Mutational analysis of a minibinder against biotin carboxyl carrier protein

The target was the bacterial biotin carboxyl carrier protein of acetyl-CoA carboxylase.

Target sequence: MSNEFTVEQLQELIKCAAENKIGEFLYEDENVKLRIRGPQTAALPVVPVQTEAAALAAQAAVQPQAAAPAQEEKPAGNAIVSPIVGTFYAAPGPDKDPFVKVGQHIAEGDIVFIIESMKVMNEVPADKSGTVVEILVENGEGVEFGQPILRLE

Starting binder sequence: SELERIRREIRKLKRLIYILDKLIDLVEEMMEKDPGSEYLKYMRMDMAFQLSRAKKRLEKAEEEEARLAN

Predicted structure:
């Protein structure tokens, strides 16, 4: 008899983990190994002693106000756009460096960002070369077909 | 047998993919109720990349299975 949790049980555990802002959730049975990480929001005490008292829960550190309504900025004819509707990611993983940064030169064919659509990650290659002067969207932001992402010069 | 090993790997990957898909659905529902949560955005992103990696592993495993089953 397997000791596997059902998907519904795992969902309840993930809900609890998210509500308590757990830094890492690890589950393993005979058939699956699952590790889900939360953000590295603070330098937690290095001691893995579950000392929540030092958990600076204080800093629900309000993140930025980047609330600027995503006004479509008409690029001045030199931009890399999203080829599909989806979610923009600047990096190949949550803990990885971005593909490109402002000031960086890119060449045609370089992978410059990911657009996730329907849970499929689509690496987007640059269709032209140039120097990135602005990144017009934020990590995790929804984008539309043809929406400018990188402004080049 | 190598074919049996690959088929077991495929079953495990399919299970993992199914689980991740459902966990992402849950986190998306939670994000609808708490749209400003950086915690949930990060968690969803982490799961989405894991799902992508699992799908790539599955594709490779299925190619290997086809090769070995000739």
């Amino acid at each position: 008899m397997s000791n596997e949790f059902t998907v519904e049980q795992l969902q309840e555990l993930i809900k609890c983990a998210a509500e308590n802002k757990i830094g890492e959730f690890l589950y393993e049975d005979e058939n699956v190994k699952l590790r889900i990480r939360g953000p590295q929001t603070a330098a937690l005490p290095v001691v893995p002693v579950q000392t929540e008292a030092a958990a600076l829960a204080a800093q629900a550190a309000v993140q930025p106000q980047a609330a600027a309504p995503a006004q479509e900025e008409k690029p001045a004819g030199n931009a890399i756009v999203s080829p599909i509707v989806g979610t923009f990611y600047a990096a190949p993983g949550p803990d990885k460096d971005p593909f490109v940064k402002v000031g960086q030169h890119i060449a045609e064919g370089d992978i410059v960002f990911i657009i996730e659509s329907m849970k499929v990650m689509n690496e987007v290659p640059a269709d032209k070369s140039g120097t990135v002067v602005e990144i017009l969207v934020e990590n995790g932001e929804g984008v539309e077909f043809g929406q400018p992402i990188l402004r080049l010069e | 047998s190598e074919l049996e090993r690959i088929r077991r790997e495929i079953r495990k990957l399919k299970r993992l993919i199914y689980i991740l898909d459902k966990l992402i659905d849950l986190v998306e529902e939670m994000m609808e109720k708490d749209p400003g949560s950086e915690y949930l955005k990060y968690m969803r992103m982490d799961m989405a990349f894991q799902l992508s990696r699992a799908k790539k592993r599955l594709e490779k495993a299925e190619e290997e299975e086809a090769r070995l089953a000739n």

All structures and binding outcomes described here were predicted computationally, and none was measured in an assay.

In trial 1, the predicted binding outcome for L16A/Y39E/K55E was a wash against the starting design, which remained the incumbent, or best design so far. Binder Tyr39 had lain against target Ala18, Lys21, Ile22, Gly38 and Pro39 and hydrogen-bonded to the Ile22 backbone, whereas glutamate only grazed this patch. Binder Ala16 made little contact with target Val32, and position 55 stayed peripheral. The contacts did not explain why these losses were tolerated.

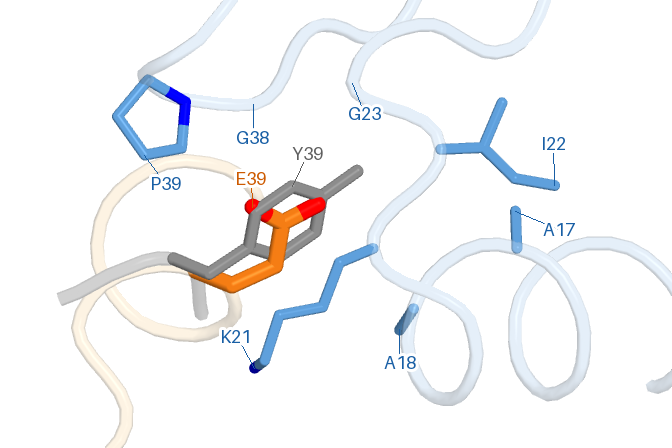
Binder Y39E, with the old side chain in gray, the new one in orange, and target residues including Ala18, Lys21, Ile22 and Pro39 in blue. In every panel, a dashed line is a polar contact in that particular model; the text follows the consensus of the predictions, so the two can differ.

In trial 2, L26T/Q50N gave a better predicted binder than the incumbent and was carried forward. Binder Thr26 gave up leucine's contact with target Ile14 but hydrogen-bonded to target Gln11, while the shorter Asn50 preserved the bond to the target Arg35 backbone. A small hydroxyl side chain may suit the polar Gln11, although neither mutation was tested alone.

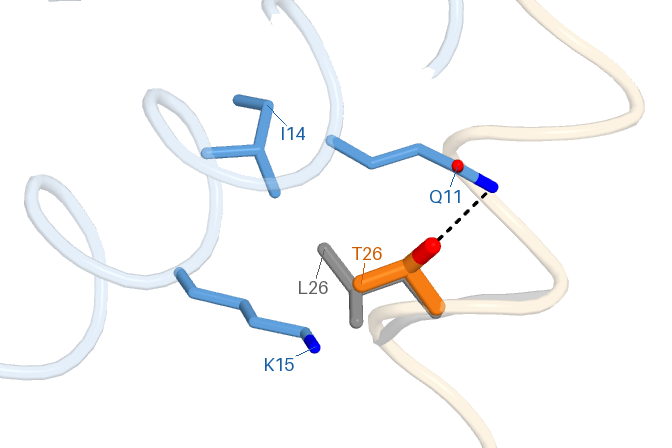
Binder L26T with target Gln11, Ile14 and Lys15.

In trial 3, T26V/M47L/K55M was predicted to be unfavorable for binding. Valine resembles threonine in shape but lacks the hydroxyl, and binder Val26 regained target Ile14 while losing the hydrogen bond to Gln11. Binder Leu47 no longer reached Ile14, and Met55 found no stable partner. The missing bond plausibly contributed to the decline.

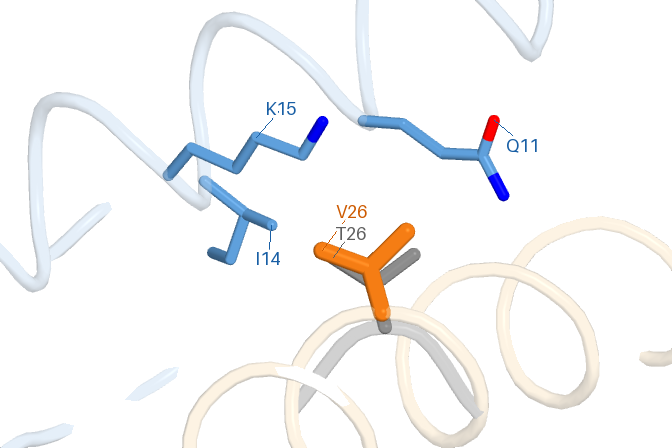
Binder T26V with target Gln11, Ile14 and Lys15.

In trial 4, the computed outcome for R15N/I24W, relative to the incumbent, was a large loss. Binder Arg15 had rested against target Val32, whereas asparagine only brushed target Asn31. Binder Trp24 kept contact with target Lys119 and added Glu116. Either the shorter reach at 15 or a bulky ring beside charged residues could have been responsible.

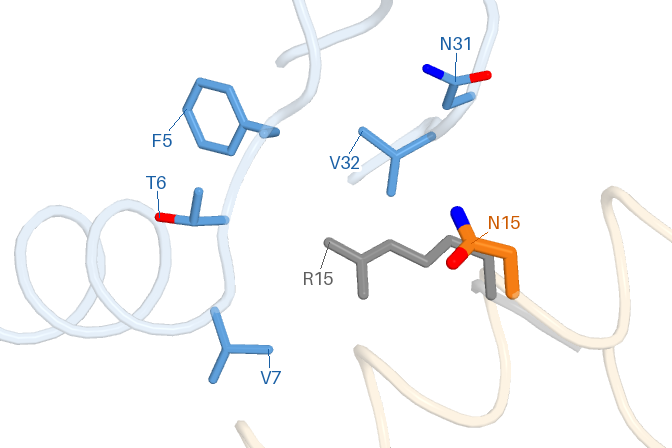
Binder R15N with target Phe5, Asn31 and Val32.

In trial 5, I6A/M47I/S52K yielded what was expected to be a poorer binder. Binder Lys52 stayed against target Met121 and formed a salt bridge with Glu123. Binder Ile47 retained target Ile36 but not Ile14, and position 6 lay outside the interface. The added charge pair was thus not enough to improve this combination.

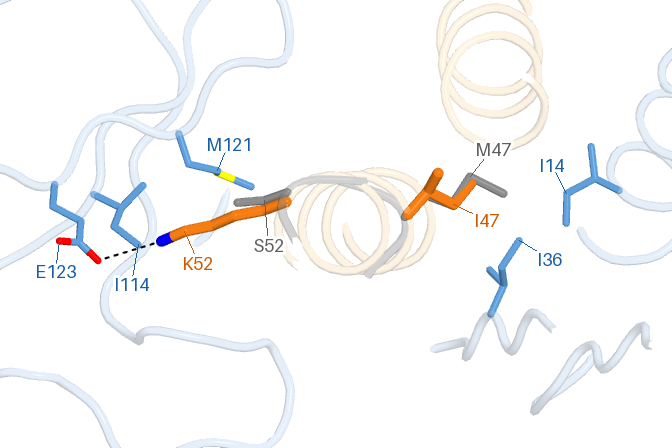
Binder S52K and M47I with target Ile14, Ile36, Met121 and Glu123.

In trial 6, L23F/S52H/K55R was modelled as favorable for binding and became the incumbent. Binder Phe23 kept leucine's contacts with target Leu10, Gln11 and Ile14 and extended to Phe25, Leu34 and Ile36, apparently filling a hydrophobic pocket between the target's helix and strands. Binder Arg55 hydrogen-bonded to the target Lys119 backbone, and His52 remained against target Met121. Elsewhere, binder Arg15 gained a bond to the target Phe5 backbone. The separate contributions were not resolved.

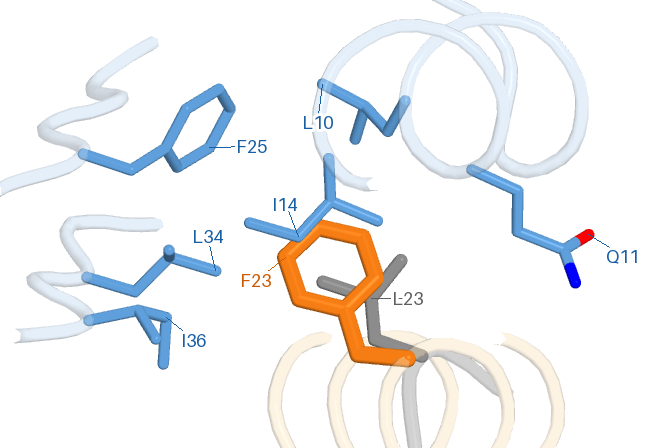
Binder L23F with target Leu10, Ile14, Phe25, Leu34 and Ile36.

In trial 7, the predicted outcome for D21A/Y42H/F49W against the new incumbent was a loss. Binder Ala21 forfeited the salt bridge and backbone hydrogen bond to target Lys119, and binder His42 lost target Arg37 and Pro94. Binder Trp49 added target Ala91, but binder Met45 and Asp46 also parted from Pro94. The larger ring may have disturbed the fit along this target loop.

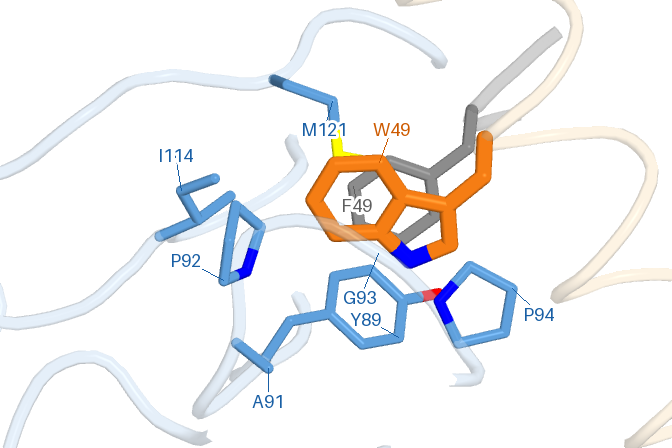
Binder F49W with target Tyr89, Ala91, Pro94, Ile114 and Met121.

In trial 8, E4A/H52F gave a binder computed to be on par with the incumbent and was not retained. Binder Phe52 touched target Glu123 as well as Met121, and binder Lys56 gained a salt bridge to Glu123, while binder Asp21 loosened its hold on target Lys119. Binder position 4 made no lasting contact. Either ring seemed acceptable at 52.

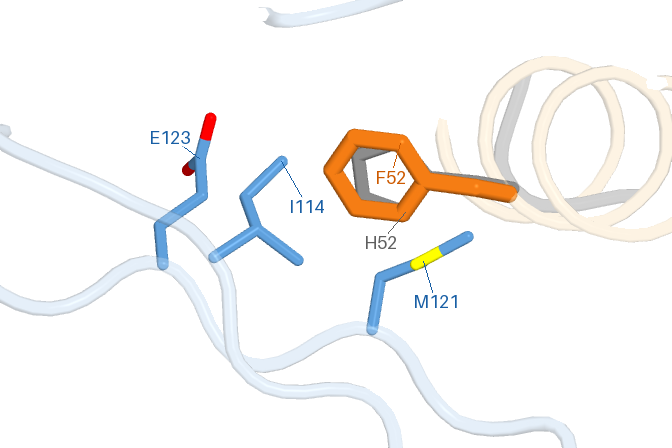
Binder H52F with target Ile114, Met121 and Glu123.

In trial 9, K22Q/A48F was predicted to be strongly unfavorable. Binder Gln22 reproduced lysine's contacts with target Val7 and Gln11, though without the charge. Binder Phe48 pressed against target Glu116, Lys119 and Met121, where alanine had made little contact, and binder Asp21 lost some of its contact with Lys119. Crowding of this largely charged patch was one possible cause.

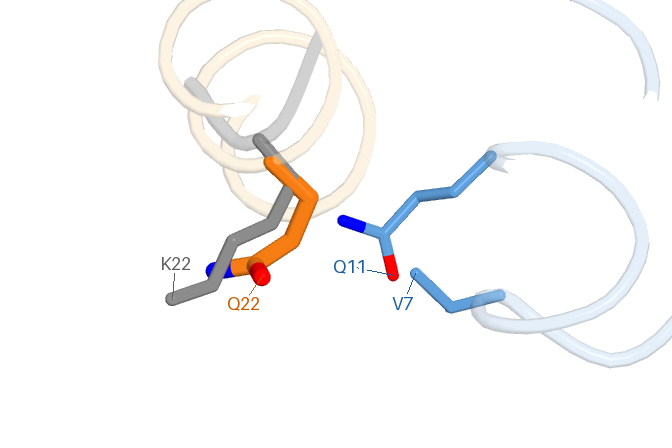
Binder K22Q with target Val7 and Gln11.

In trial 10, the modelled outcome for Y39D/R44Y, compared with the incumbent, was a large loss. Binder Asp39 formed a salt bridge with target Lys21 but surrendered much of tyrosine's packing and its bond to the Ile22 backbone. Binder Tyr44 replaced a salt bridge to target Glu116 with a hydrogen bond and lost the bond to target Tyr89. Because an acid at 39 had been tolerated in trial 1, removal of Arg44 was a reasonable suspect.

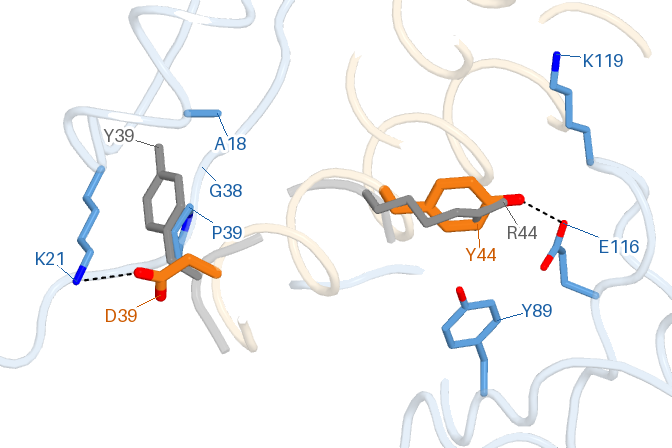
Binder Y39D and R44Y with target Lys21, Pro39, Tyr89 and Glu116.

In trial 11, I6A/M47I produced a better predicted binder and was carried forward. Binder Ala6 stayed clear of the target, and Ile47 again kept target Ile36 while releasing Ile14. This time binder Thr26 and Met43 took up contact with Ile14, and binder Asn50 with Ile36, suggesting useful repacking around the branched side chain. The same pair had fared worse alongside S52K in trial 5, which implicated that lysine, although the incumbent had also changed in between.

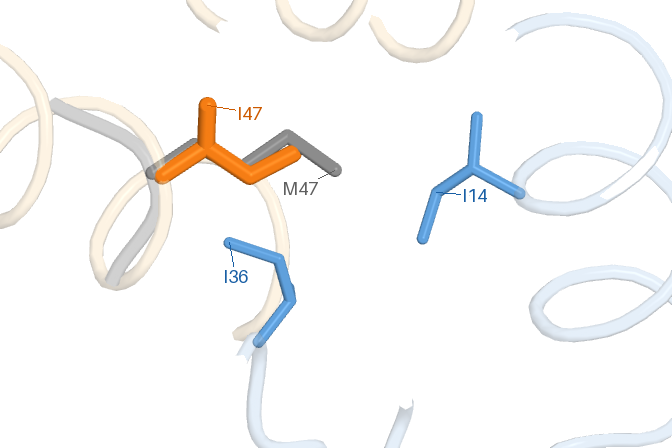
Binder M47I with target Ile14 and Ile36.

In trial 12, Y18H/E63A was computed to be neutral for binding and was not kept. Binder His18 lay against target Val7 as tyrosine had, and binder position 63 was outside the interface. The smaller ring appeared sufficient to cover this valine.

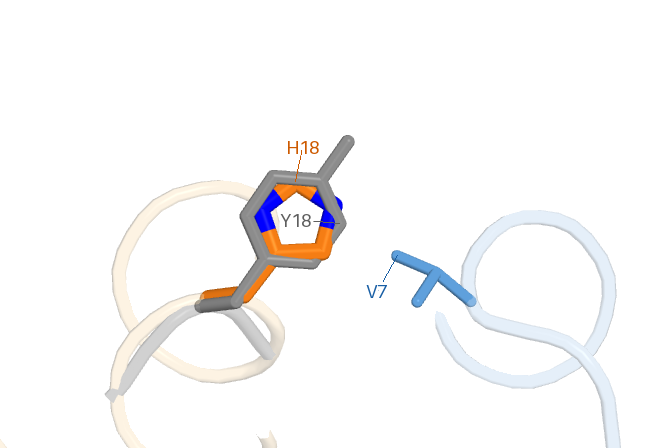
Binder Y18H with target Val7.

In trial 13, the predicted outcome for F23L/F49M/R55M, set against the incumbent, was a large loss. Binder Leu23 fell short of target Phe25, Leu34 and Ile36, and binder Met49 lost target Pro94 and Ile114. The Met55 side chain could not donate arginine's hydrogen bond to the target Lys119 backbone. Both binder helices shed contacts, so no single mutation could be blamed.

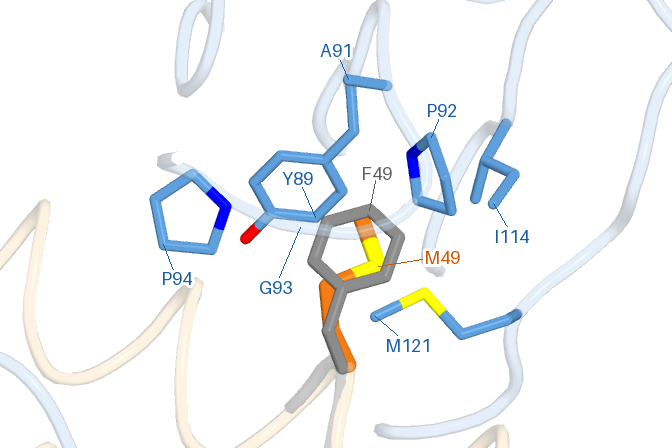
Binder F49M with target Tyr89, Pro92, Pro94, Ile114 and Met121.

In trial 14, R15H/F23Y gave a design expected to bind far more poorly than the incumbent. Binder His15 kept target Val32 but lost the bond to the Phe5 backbone. Binder Tyr23 retained the pocket contacts apart from target Gln11, yet its hydroxyl gained no hydrogen bond to the target. Burying an unpaired polar group among hydrophobic residues may have added to the cost.

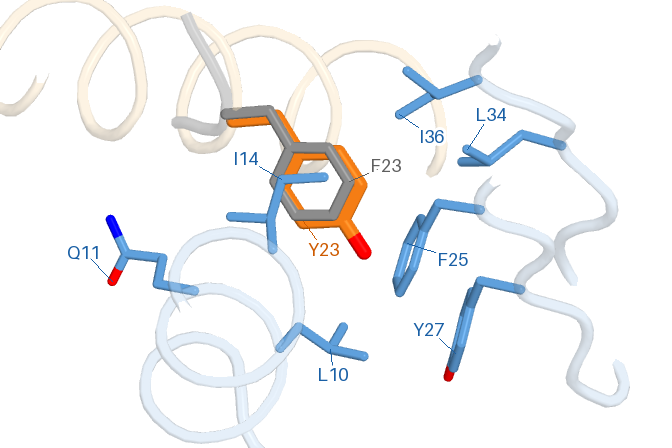
Binder F23Y with target Leu10, Ile14, Phe25, Tyr27, Leu34 and Ile36.

In trial 15, F23L/Y42W was modelled as strongly unfavorable. Binder Leu23 again failed to reach the target strands, and binder Trp42, despite its size, lost target Arg37 and Gly38 while keeping Pro39 and Pro94. Binder Arg15 also lost its bond to target Phe5. The result was consistent with an underfilled pocket at 23, a poorer fit at 42, or both.

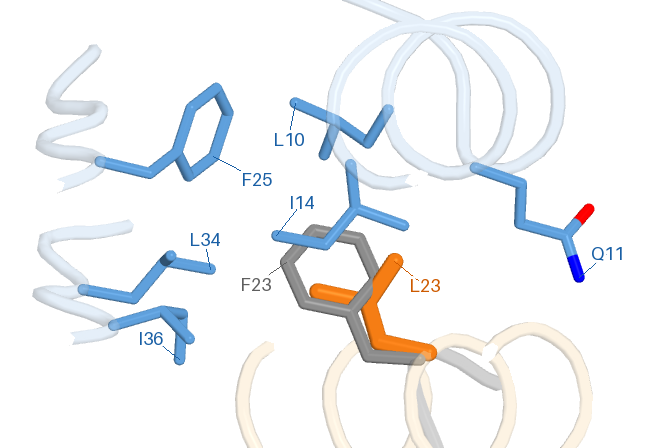
Binder F23L with target Leu10, Ile14, Phe25, Leu34 and Ile36.

In trial 16, the computed outcome for L16I/Y39Q, with the incumbent as reference, was a large loss. Binder Ile16 held target Val32 but not Leu34. Binder Gln39 preserved the bond to the target Ile22 backbone but no longer packed against Ile22 or Gly38. Since trial 1 had weakened contacts at both positions without penalty, lost packing alone did not explain the result.

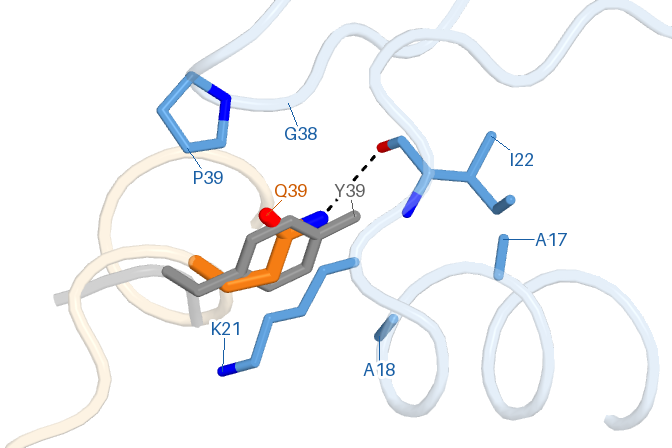
Binder Y39Q with target Ala18, Lys21, Ile22, Gly38 and Pro39.

In trial 17, R15K/Y42R made a far poorer predicted binder than the incumbent. Binder Lys15 exchanged the bond to the target Phe5 backbone for a salt bridge with target Glu4. Binder Arg42 paired with target Asp95 but lost Arg37 and Gly38. Charged groups must shed water to pair, which may explain why the new bridges did not compensate.

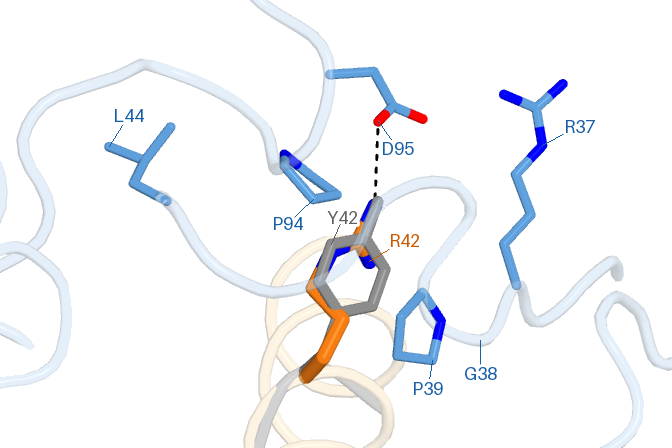
Binder Y42R with target Arg37, Gly38, Pro39, Pro94 and Asp95.

The best design overall came from trial 11 and carried I6A/L23F/L26T/M47I/Q50N/S52H/K55R. It was predicted to bind far better than the starting design, and its interface was modelled with confidence.

Final binder sequence: SELERARREIRKLKRLIYILDKFIDTVEEMMEKDPGSEYLKYMRMDIAFNLHRARKRLEKAEEEEARLAN

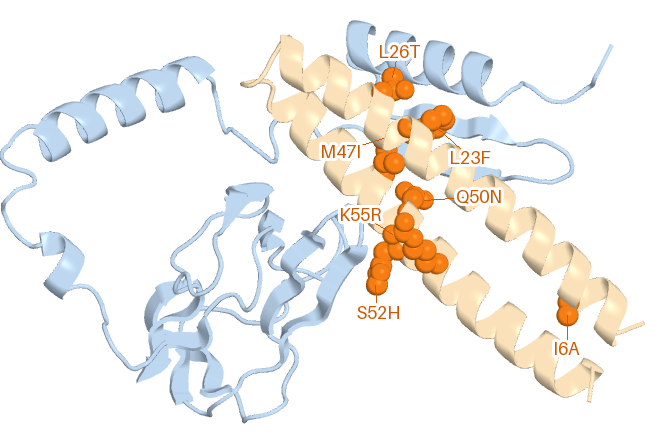
The final complex, with the target in pale blue, the binder in pale orange, and side chains that differ from the start as orange spheres.

Taken together, the predictions favored a binder with a phenylalanine in each of two hydrophobic sites: Phe23 between target Leu10, Ile14, Phe25, Leu34 and Ile36, and Phe49 against target Tyr89, Pro94, Ile114 and Met121. Around these, they favored binder Ile47 on target Ile36 and binder Tyr42 along target Arg37 to Pro39. Tyrosine was the safest choice at binder position 39, although the evidence was mixed. The preferred polar side chains often bonded to the target backbone, with binder Arg15, Asn50 and Arg55 reaching target Phe5, Arg35 and Lys119, respectively. Binder Thr26 supplied a hydroxyl for target Gln11, binder Asp21 and Asp25 paired with target Lys119, and binder Arg44 with target Glu116. Binder positions 18 and 52 tolerated alternative rings.

The predictions disfavored designs with a smaller or hydroxyl-bearing residue at binder position 23, bulky aromatics at 24 or 48, or replacements for Arg15, Tyr42 or Phe49, as well as those that gained salt bridges at the expense of packing or backbone hydrogen bonds. Because every trial combined mutations, these preferences for individual positions remained inferences.